Fitting a minibinder to CheY

Burying a greasy side chain is favorable, but stripping water from a charged one is costly unless it finds a partner. This site on CheY, a chemotaxis protein from Blastopirellula, has both kinds close together. All structures and binding effects described here are computed, not measured.

The target is: MTTANNESFAGTPVRPMRFLVIDDDRITRAILAEMLTPFGECDEAADADTGLRMILGANDDHKRYDVAFVDMIMPGSGGKDLLRALRSAEDEMGLAGSDGTKVVMITASRDSRSCVQAFMLGCESYVTKPFTSEQIESKLREIGTLAMA

The starting binder is: SNFDGLTDEEAEELVFEFLDEFMPPNLKKGKKLEKKSPPARQAFKDFEKELDEHEAKNGKVTDKQEVEALSKFAEKMKKIAN

Co-folded model of the target and the binder:
Amino acid sequence: MTTANNESFAGTPVRPMRFLVIDDDRITRAILAEMLTPFGECDEAADADTGLRMILGANDDHKRYDVAFVDMIMPGSGGKDLLRALRSAEDEMGLAGSDGTKVVMITASRDSRSCVQAFMLGCESYVTKPFTSEQIESKLREIGTLAMA
Amino acid sequence: SNFDGLTDEEAEELVFEFLDEFMPPNLKKGKKLEKKSPPARQAFKDFEKELDEHEAKNGKVTDKQEVEALSKFAEKMKKIAN
Repeated sequence: MTTANNESFAGTPVRPMRFLVIDDDRITRAILAEMLTPFGECDEAADADTGLRMILGANDDHKRYDVAFVDMIMPGSGGKDLLRALRSAEDEMGLAGSDGTKVVMITASRDSRSCVQAFMLGCESYVTKPFTSEQIESKLREIGTLAMA
Repeated sequence: SNFDGLTDEEAEELVFEFLDEFMPPNLKKGKKLEKKSPPARQAFKDFEKELDEHEAKNGKVTDKQEVEALSKFAEKMKKIAN
């Protein structure tokens, strides 16, 4: 019998955050999911199509993801393709702006064209690999998911 | 240009700084950046055109050229948000 539930209710908001990590690299997914553990629950997807279906399914169940971390480059459909499809589907569902899932792009390089394109398609921010726990927490505060300390 | 003489490290740092200017905390409180407005779409077209012209001319975009284009884009987007 564990007491973990008592600790999370005693000092934390009633509802922990829900995250999704979408990256074809198993190691990167695992590292980021572990870094997110202090802030909420994290699901994982290994490709863009699976990730998109998970986000849209969560919206239908009223258990939306607060933040999706999406790798920019993946085999087949990339992160920008996912972002374009997600924002289109959200518009059709009547989820305007702040009601949609926040997206943070993950990239191995500082390619400003790709980052600006993703921004214009509707992501909230990006991080570059390699990243640290501190950088991930900072991003969550910057996009308004965590309260400023 | 204002970006003459940048080292690779300085250019990389400036790219991060300019990209971060699009974040909600860096805009006026309570403002959301309207990305689909005609001015925002034009700013994006100007940014892409500038990079396309450099790549067509030189085969690639240098760090200085990237920083210059991004700086102009960031300034335009901040004006739209304010």

The binder has three helices, with a long loop after the first. It ends at residue 82, so every higher number below belongs to CheY. Each variant is made from, and compared with, the parent: the best design so far.

1. What does Lys32Ala do in the binder's loop? It is expected to reduce affinity. The lysine only grazes CheY's Gly97 and Ser98, but with alanine the binder shifts, and Leu33 and Lys35 lose hold of Phe119. The cost may lie in that rearrangement.

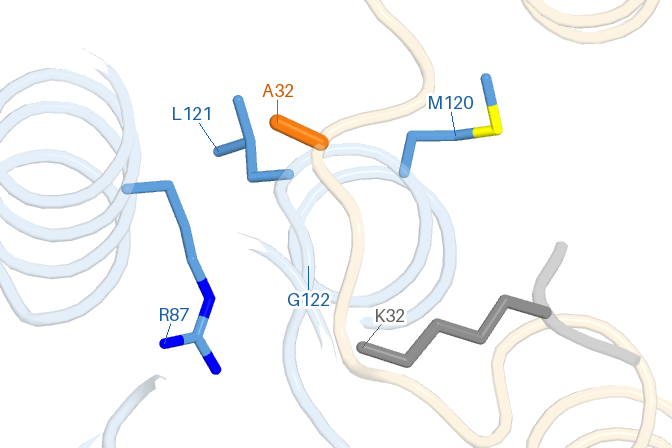
Lys32Ala near Arg87, Met120 and Gly122, with the old binder overlaid on the new pose; the old side chain is gray, the new one orange and the target blue. In every panel, a dashed line is a polar contact in that particular model; the discussion ignores those that don't recur across predictions.

2. How does Lys35Tyr/Glu66His fare? Predicted binding is greatly reduced. In the loop, tyrosine loses the lysine's hydrogen bonds to the backbone of Phe119 and Cys123. On helix 3, histidine keeps a hydrogen bond to Ser112 but loses the one to its backbone, and the binder moves.

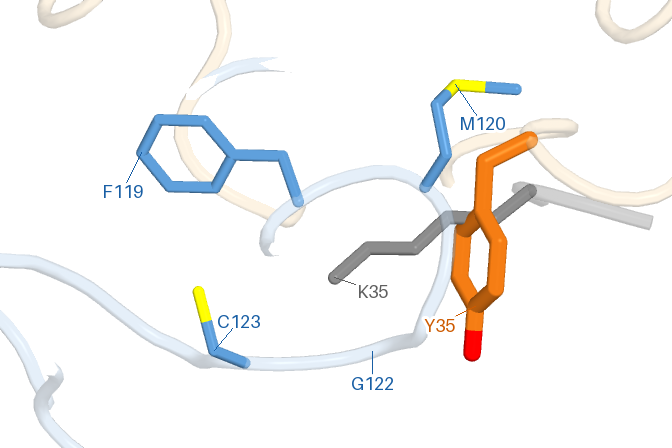
Lys35Tyr beside Phe119, Met120 and Cys123.

3. What about Phe22Tyr/Pro25Asn/Glu66Phe? This variant badly underperforms in silico. The parent's residues touch Phe119, Glu142 and Ser112, respectively, but the variant cannot be placed reliably on CheY, so contacts offer no explanation.

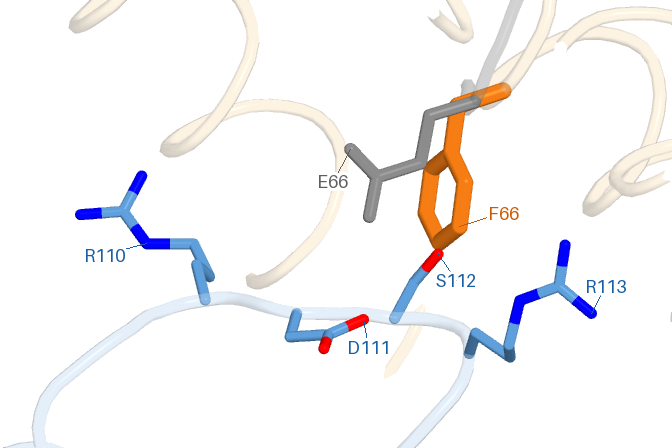
Glu66Phe overlaid on the parent's pose, near Arg110, Ser112 and Arg113.

4. How does helix 1 take Glu12Gln/Val15Met? The pair is expected to enhance affinity and enters the parent. Gln12 lies against Ser109 as well as Arg110, while the longer Met15 keeps Ser112 and lets go of Arg110. Glu48 gains a salt bridge to Arg113 as Glu55 loses one. Neither mutation can be credited alone.

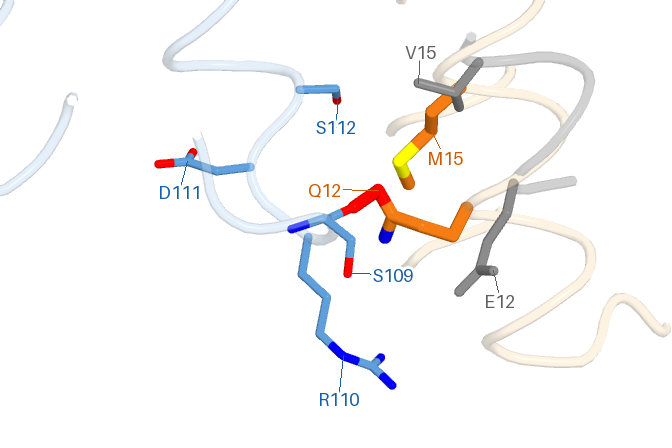
Glu12Gln/Val15Met beside Ser109, Arg110 and Ser112.

5. What happens with Phe22Leu, at the end of helix 1? Predicted binding is improved, and the mutation is kept. Both side chains rest on CheY's Phe119, so this contact needs no second ring. The smaller leucine may let its neighbors settle, as Phe16 now reaches Ser112 and Asp20 reaches Tyr126.

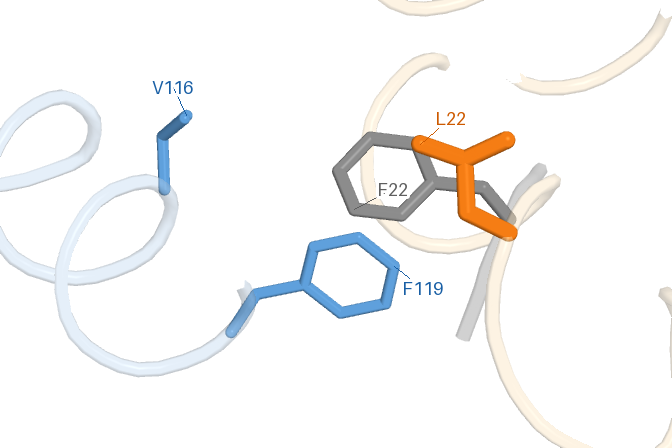
Phe22Leu beside Val116 and Phe119.

6. Is Lys35Trp/Asp52Thr/Glu66His tolerated? It is predicted to be strongly deleterious. Tryptophan covers Phe119 and Met120 without the lysine's backbone hydrogen bonds. On helix 2, threonine turns a salt bridge with Arg113 into a hydrogen bond, while His66 loses the bond to that arginine's backbone. These polar losses may add up.

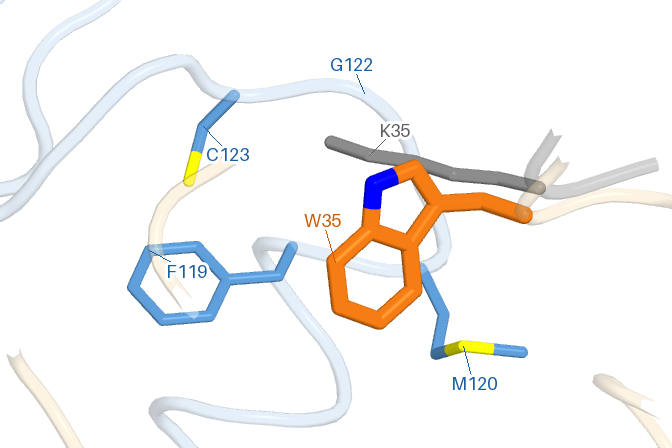
Lys35Trp beside Phe119, Met120 and Cys123.

7. What comes of Lys36Met/Leu51Tyr? The variant underperforms in silico. In the loop, uncharged methionine gives up the salt bridge to Asp91 and only brushes Met120. On helix 2, tyrosine lies against Arg113 as leucine did, apparently adding little in return.

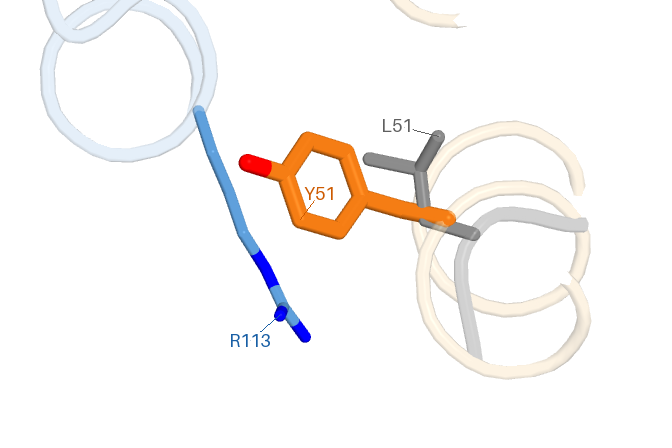
Leu51Tyr beside Arg113.

8. And Lys35Arg/Glu66Lys? The pair is predicted to be neutral, so the parent stays. Arginine, another long cationic donor, preserves the hydrogen bonds to the backbone of Phe119 and Cys123. Lys66 drops the glutamate's bonds to Ser112 and Arg113, which suggests that they are dispensable, at least in this pairing.

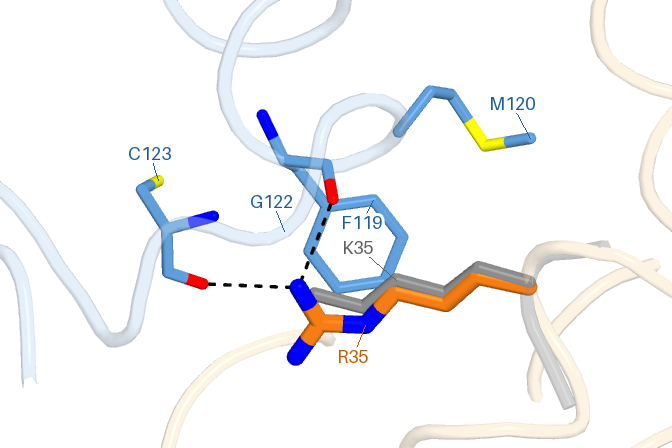
Lys35Arg beside Phe119, Met120 and Cys123.

9. What is the effect of Phe16Ala? It is expected to hurt. From helix 1, the ring spans Ser109, Ser112, Cys115, Tyr126 and Thr128, whereas alanine touches only Arg110. A methyl group is probably too small to fill this space between CheY's helix and strand.

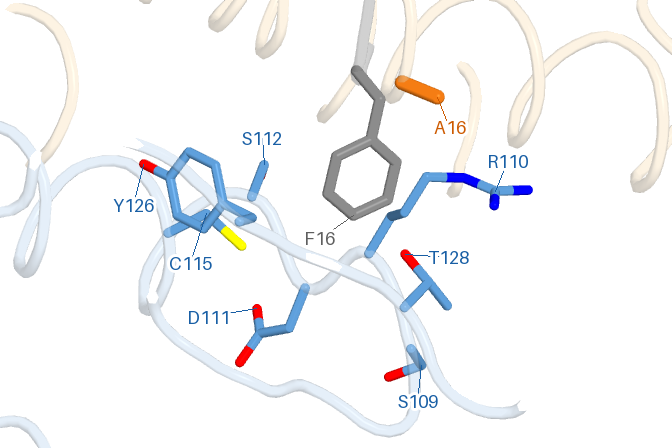
Phe16Ala near Arg110, Cys115, Tyr126 and Thr128.

10. How does Gln12Leu/Leu19Asp compare? Predicted binding is sharply reduced. Leu12 keeps the contact with Arg110. In the middle of helix 1, however, Leu19 sat against Cys115, Phe119 and Tyr126, and aspartate merely skims Glu124 as the binder shifts. A charge facing this nonpolar patch is the likelier culprit.

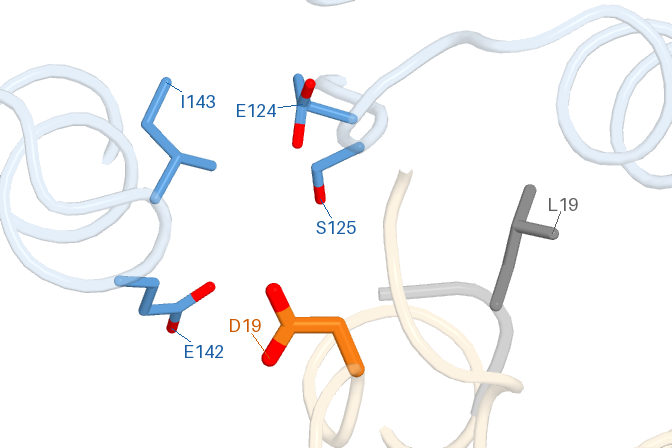
Leu19Asp near Glu124, Ser125 and Glu142, with the old binder overlaid on the new pose.

11. What does Phe16Ala/Leu19Tyr do? It is expected to reduce affinity, as Phe16Ala does alone. Tyr19 holds Cys115 and Tyr126 but misses Phe119, Ala16 hardly reaches Tyr126, and the binder is displaced. A ring one turn along the helix does not seem to replace the missing one.

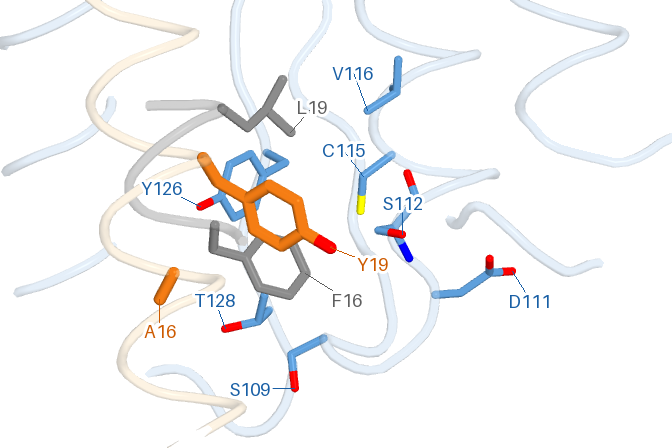
Phe16Ala/Leu19Tyr near Cys115, Tyr126 and Thr128.

12. Does Asn82Gln matter? Predicted binding is unchanged, and the parent is retained. Neither amide makes lasting contact with CheY from the binder's C-terminus.

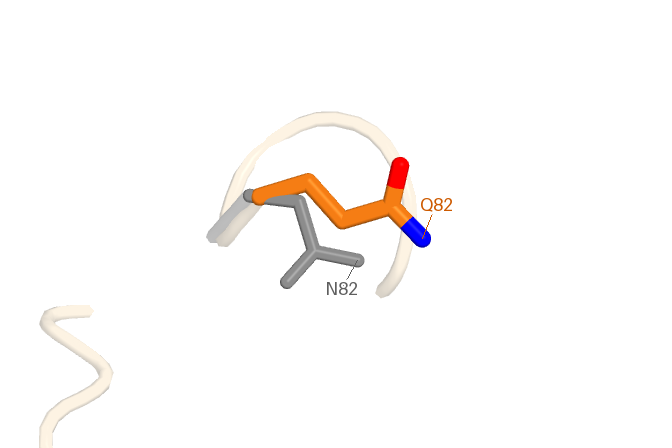
Asn82Gln, with no target residue close enough to show.

13. How does the loop respond to Met23Phe/Lys31Arg/Glu34Asn? This variant outperforms in silico and becomes the parent. Phe23 keeps the methionine's contacts with Phe119, Ser125 and Tyr126, adding Cys123 and Glu124. Lys31 had no steady partner, but Arg31 forms salt bridges with Glu90 and Glu124 and a hydrogen bond to the Gly97 backbone, despite the like charge of nearby Arg87. Position 34 stays out of contact. The ring and the arginine are both plausible contributors.

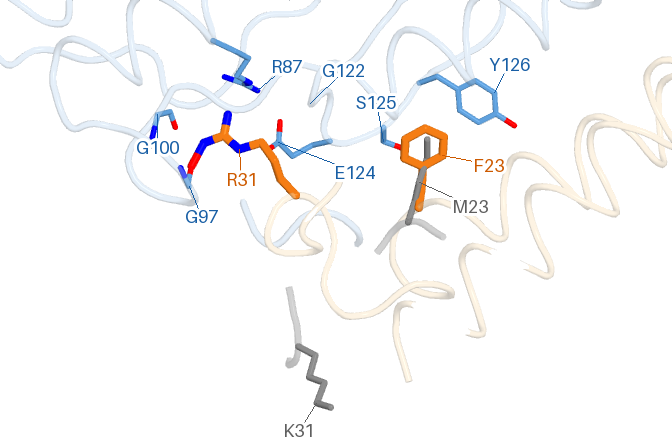
Met23Phe/Lys31Arg near Arg87, Gly97, Glu124 and Tyr126.

14. What follows from Leu19Ile/Phe23Met? The pair is expected to hurt considerably. Ile19 keeps the leucine's partners and adds Val116, but Met23 loses Cys123 and Glu124, and Arg31 parts from Glu90. The missing ring may loosen the loop, though isoleucine's branching could also fit the helix poorly.

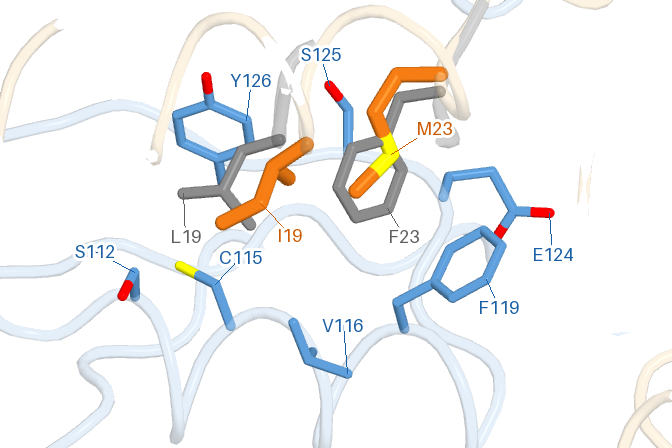
Leu19Ile/Phe23Met near Cys115, Val116, Phe119 and Glu124.

15. What about Leu22Tyr/Leu70Gln? It underperforms in silico by a wide margin. Tyr22 loses the leucine's contact with Phe119, and Phe23 slips off Cys123 and Glu124. On helix 3, position 70 only grazes Ser112 and Val116 either way, so any cost of glutamine may come from the binder's own packing.

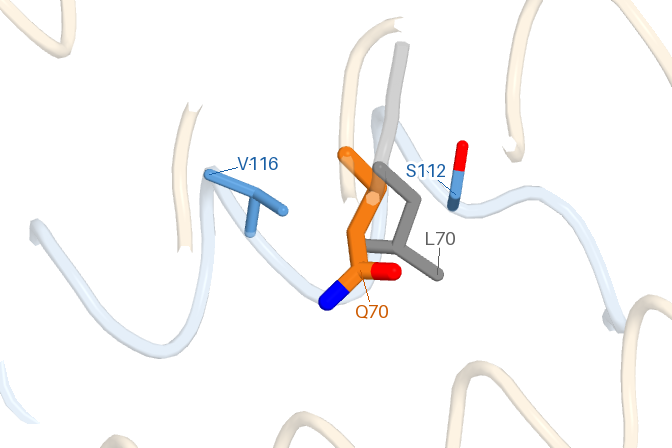
Leu70Gln near Ser112 and Val116.

16. How does Phe23Val/Leu51Ala/Glu66Tyr fare? It is expected to reduce affinity greatly. Valine keeps none of the ring's contacts, and alanine scarcely reaches Arg113. Tyr66 trades hydrogen bonds for packing against Ser112, Arg113 and Val116. The binder shifts, perhaps because two of its supports have shrunk.

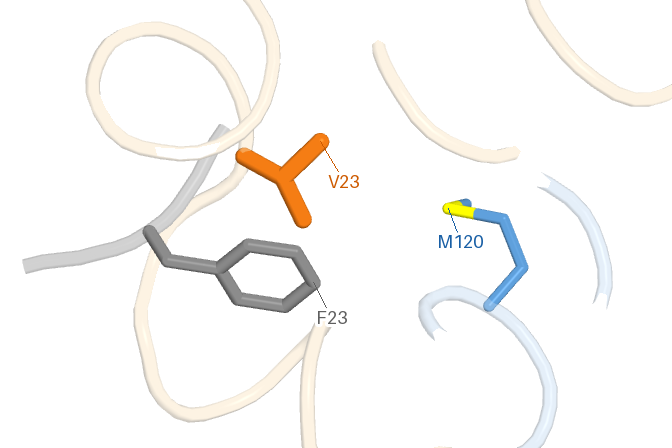
Phe23Val near Met120, with the old binder overlaid on the new pose.

17. What is the effect of Lys35Phe/Phe44Leu/Glu66Ser? It is predicted to be highly deleterious. Phe35 cannot donate the lysine's hydrogen bond to the Phe119 backbone. On helix 2, Leu44 keeps Met120 but loses Val116 and Gln117, while the short Ser66 makes only glancing contact. With all three changed and the binder displaced, the blame cannot be divided.

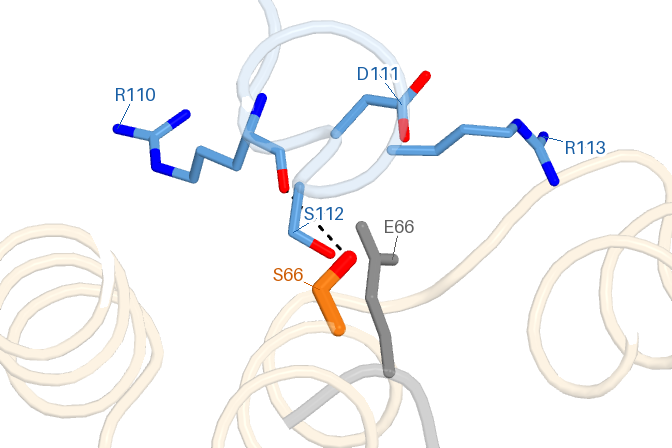
Glu66Ser near Asp111, Ser112 and Arg113.

18. What happens with Asp20Met/Glu48Ile? Predicted binding is reduced. On helix 1, methionine replaces a hydrogen bond to Tyr126 with simple packing. On helix 2, isoleucine touches Arg113 but forfeits the salt bridge to it and the hydrogen bond to Gln117. These target side chains seem to prefer polar partners here.

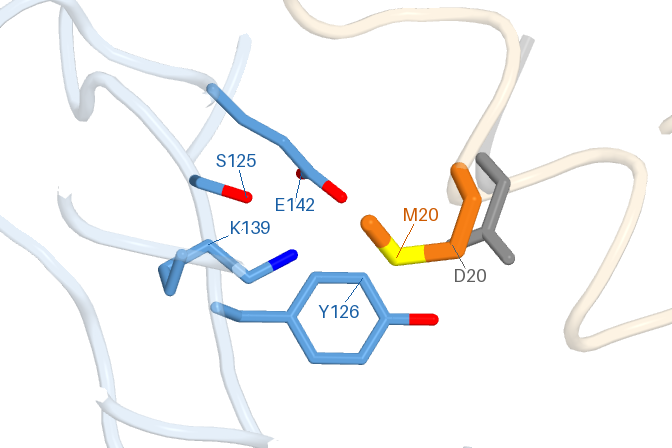
Asp20Met near Tyr126, Lys139 and Glu142.

19. And Phe16Leu/Arg31Tyr/Glu66Leu? The combination is expected to hurt substantially. Leu16 touches Cys115 and Tyr126 but loses Ser109 and Thr128. Tyr31 hydrogen-bonds to Asp91 in place of the salt bridges to Glu90 and Glu124, and Leu66 meets Ser112 and Val116 without hydrogen bonds. The binder shifts, and the losses probably compound.

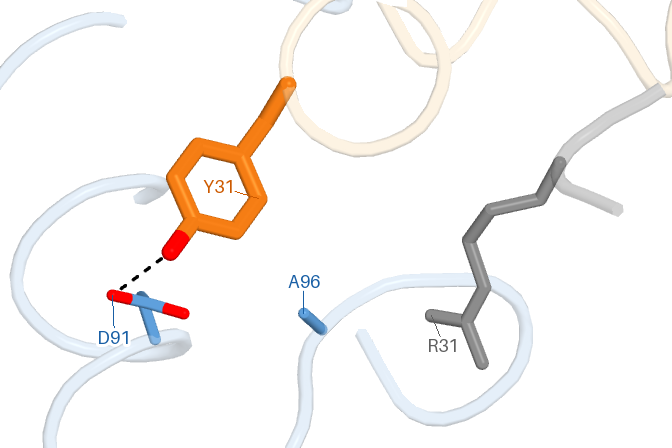
Arg31Tyr near Asp91 and Ala96, with the old binder overlaid on the new pose.

The best design is variant 13, carrying Glu12Gln/Val15Met/Phe22Leu/Met23Phe/Lys31Arg/Glu34Asn. It far outperforms the start in silico, with a confidently modelled interface.

Its sequence is: SNFDGLTDEEAQELMFEFLDELFPPNLKKGRKLNKKSPPARQAFKDFEKELDEHEAKNGKVTDKQEVEALSKFAEKMKKIAN

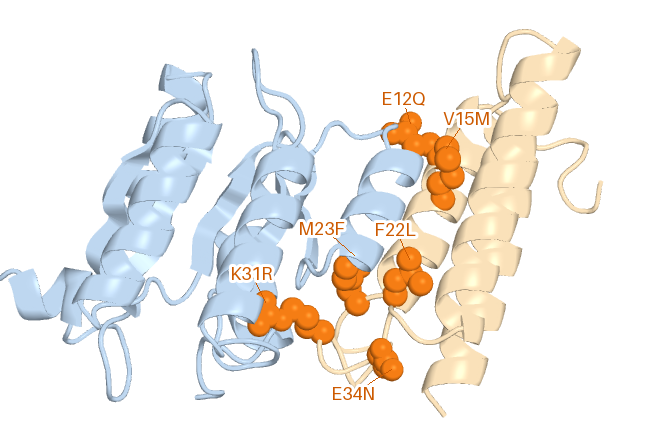
The final complex, with CheY pale blue, the binder pale orange and the mutated side chains as orange spheres.

Against this target, the predictions favor a hydrophobic center: Phe16, Leu19 and Phe23 around CheY's Tyr126, Leu22 on Phe119, and Phe44 on Val116 and Met120. Phe47, Phe73 and Met77 extend that surface, though they were never varied, and Gln12 and Met15 cover Arg110 and Ser112.

Around it, they favor matched polar partners: arginine at 31 for Glu90 and Glu124, lysine or arginine at 35 for exposed backbone, Lys36 for Asp91, Asp20 for Tyr126, and Glu48 and Asp52 for Arg113. They disfavor alanine at 16 or 32, smaller side chains at 23, a charge at 19, tyrosine at 22 and rings at 35. Most of these preferences come from combined mutations, so only those at 16, 32 and Leu22 rest on a change tested alone.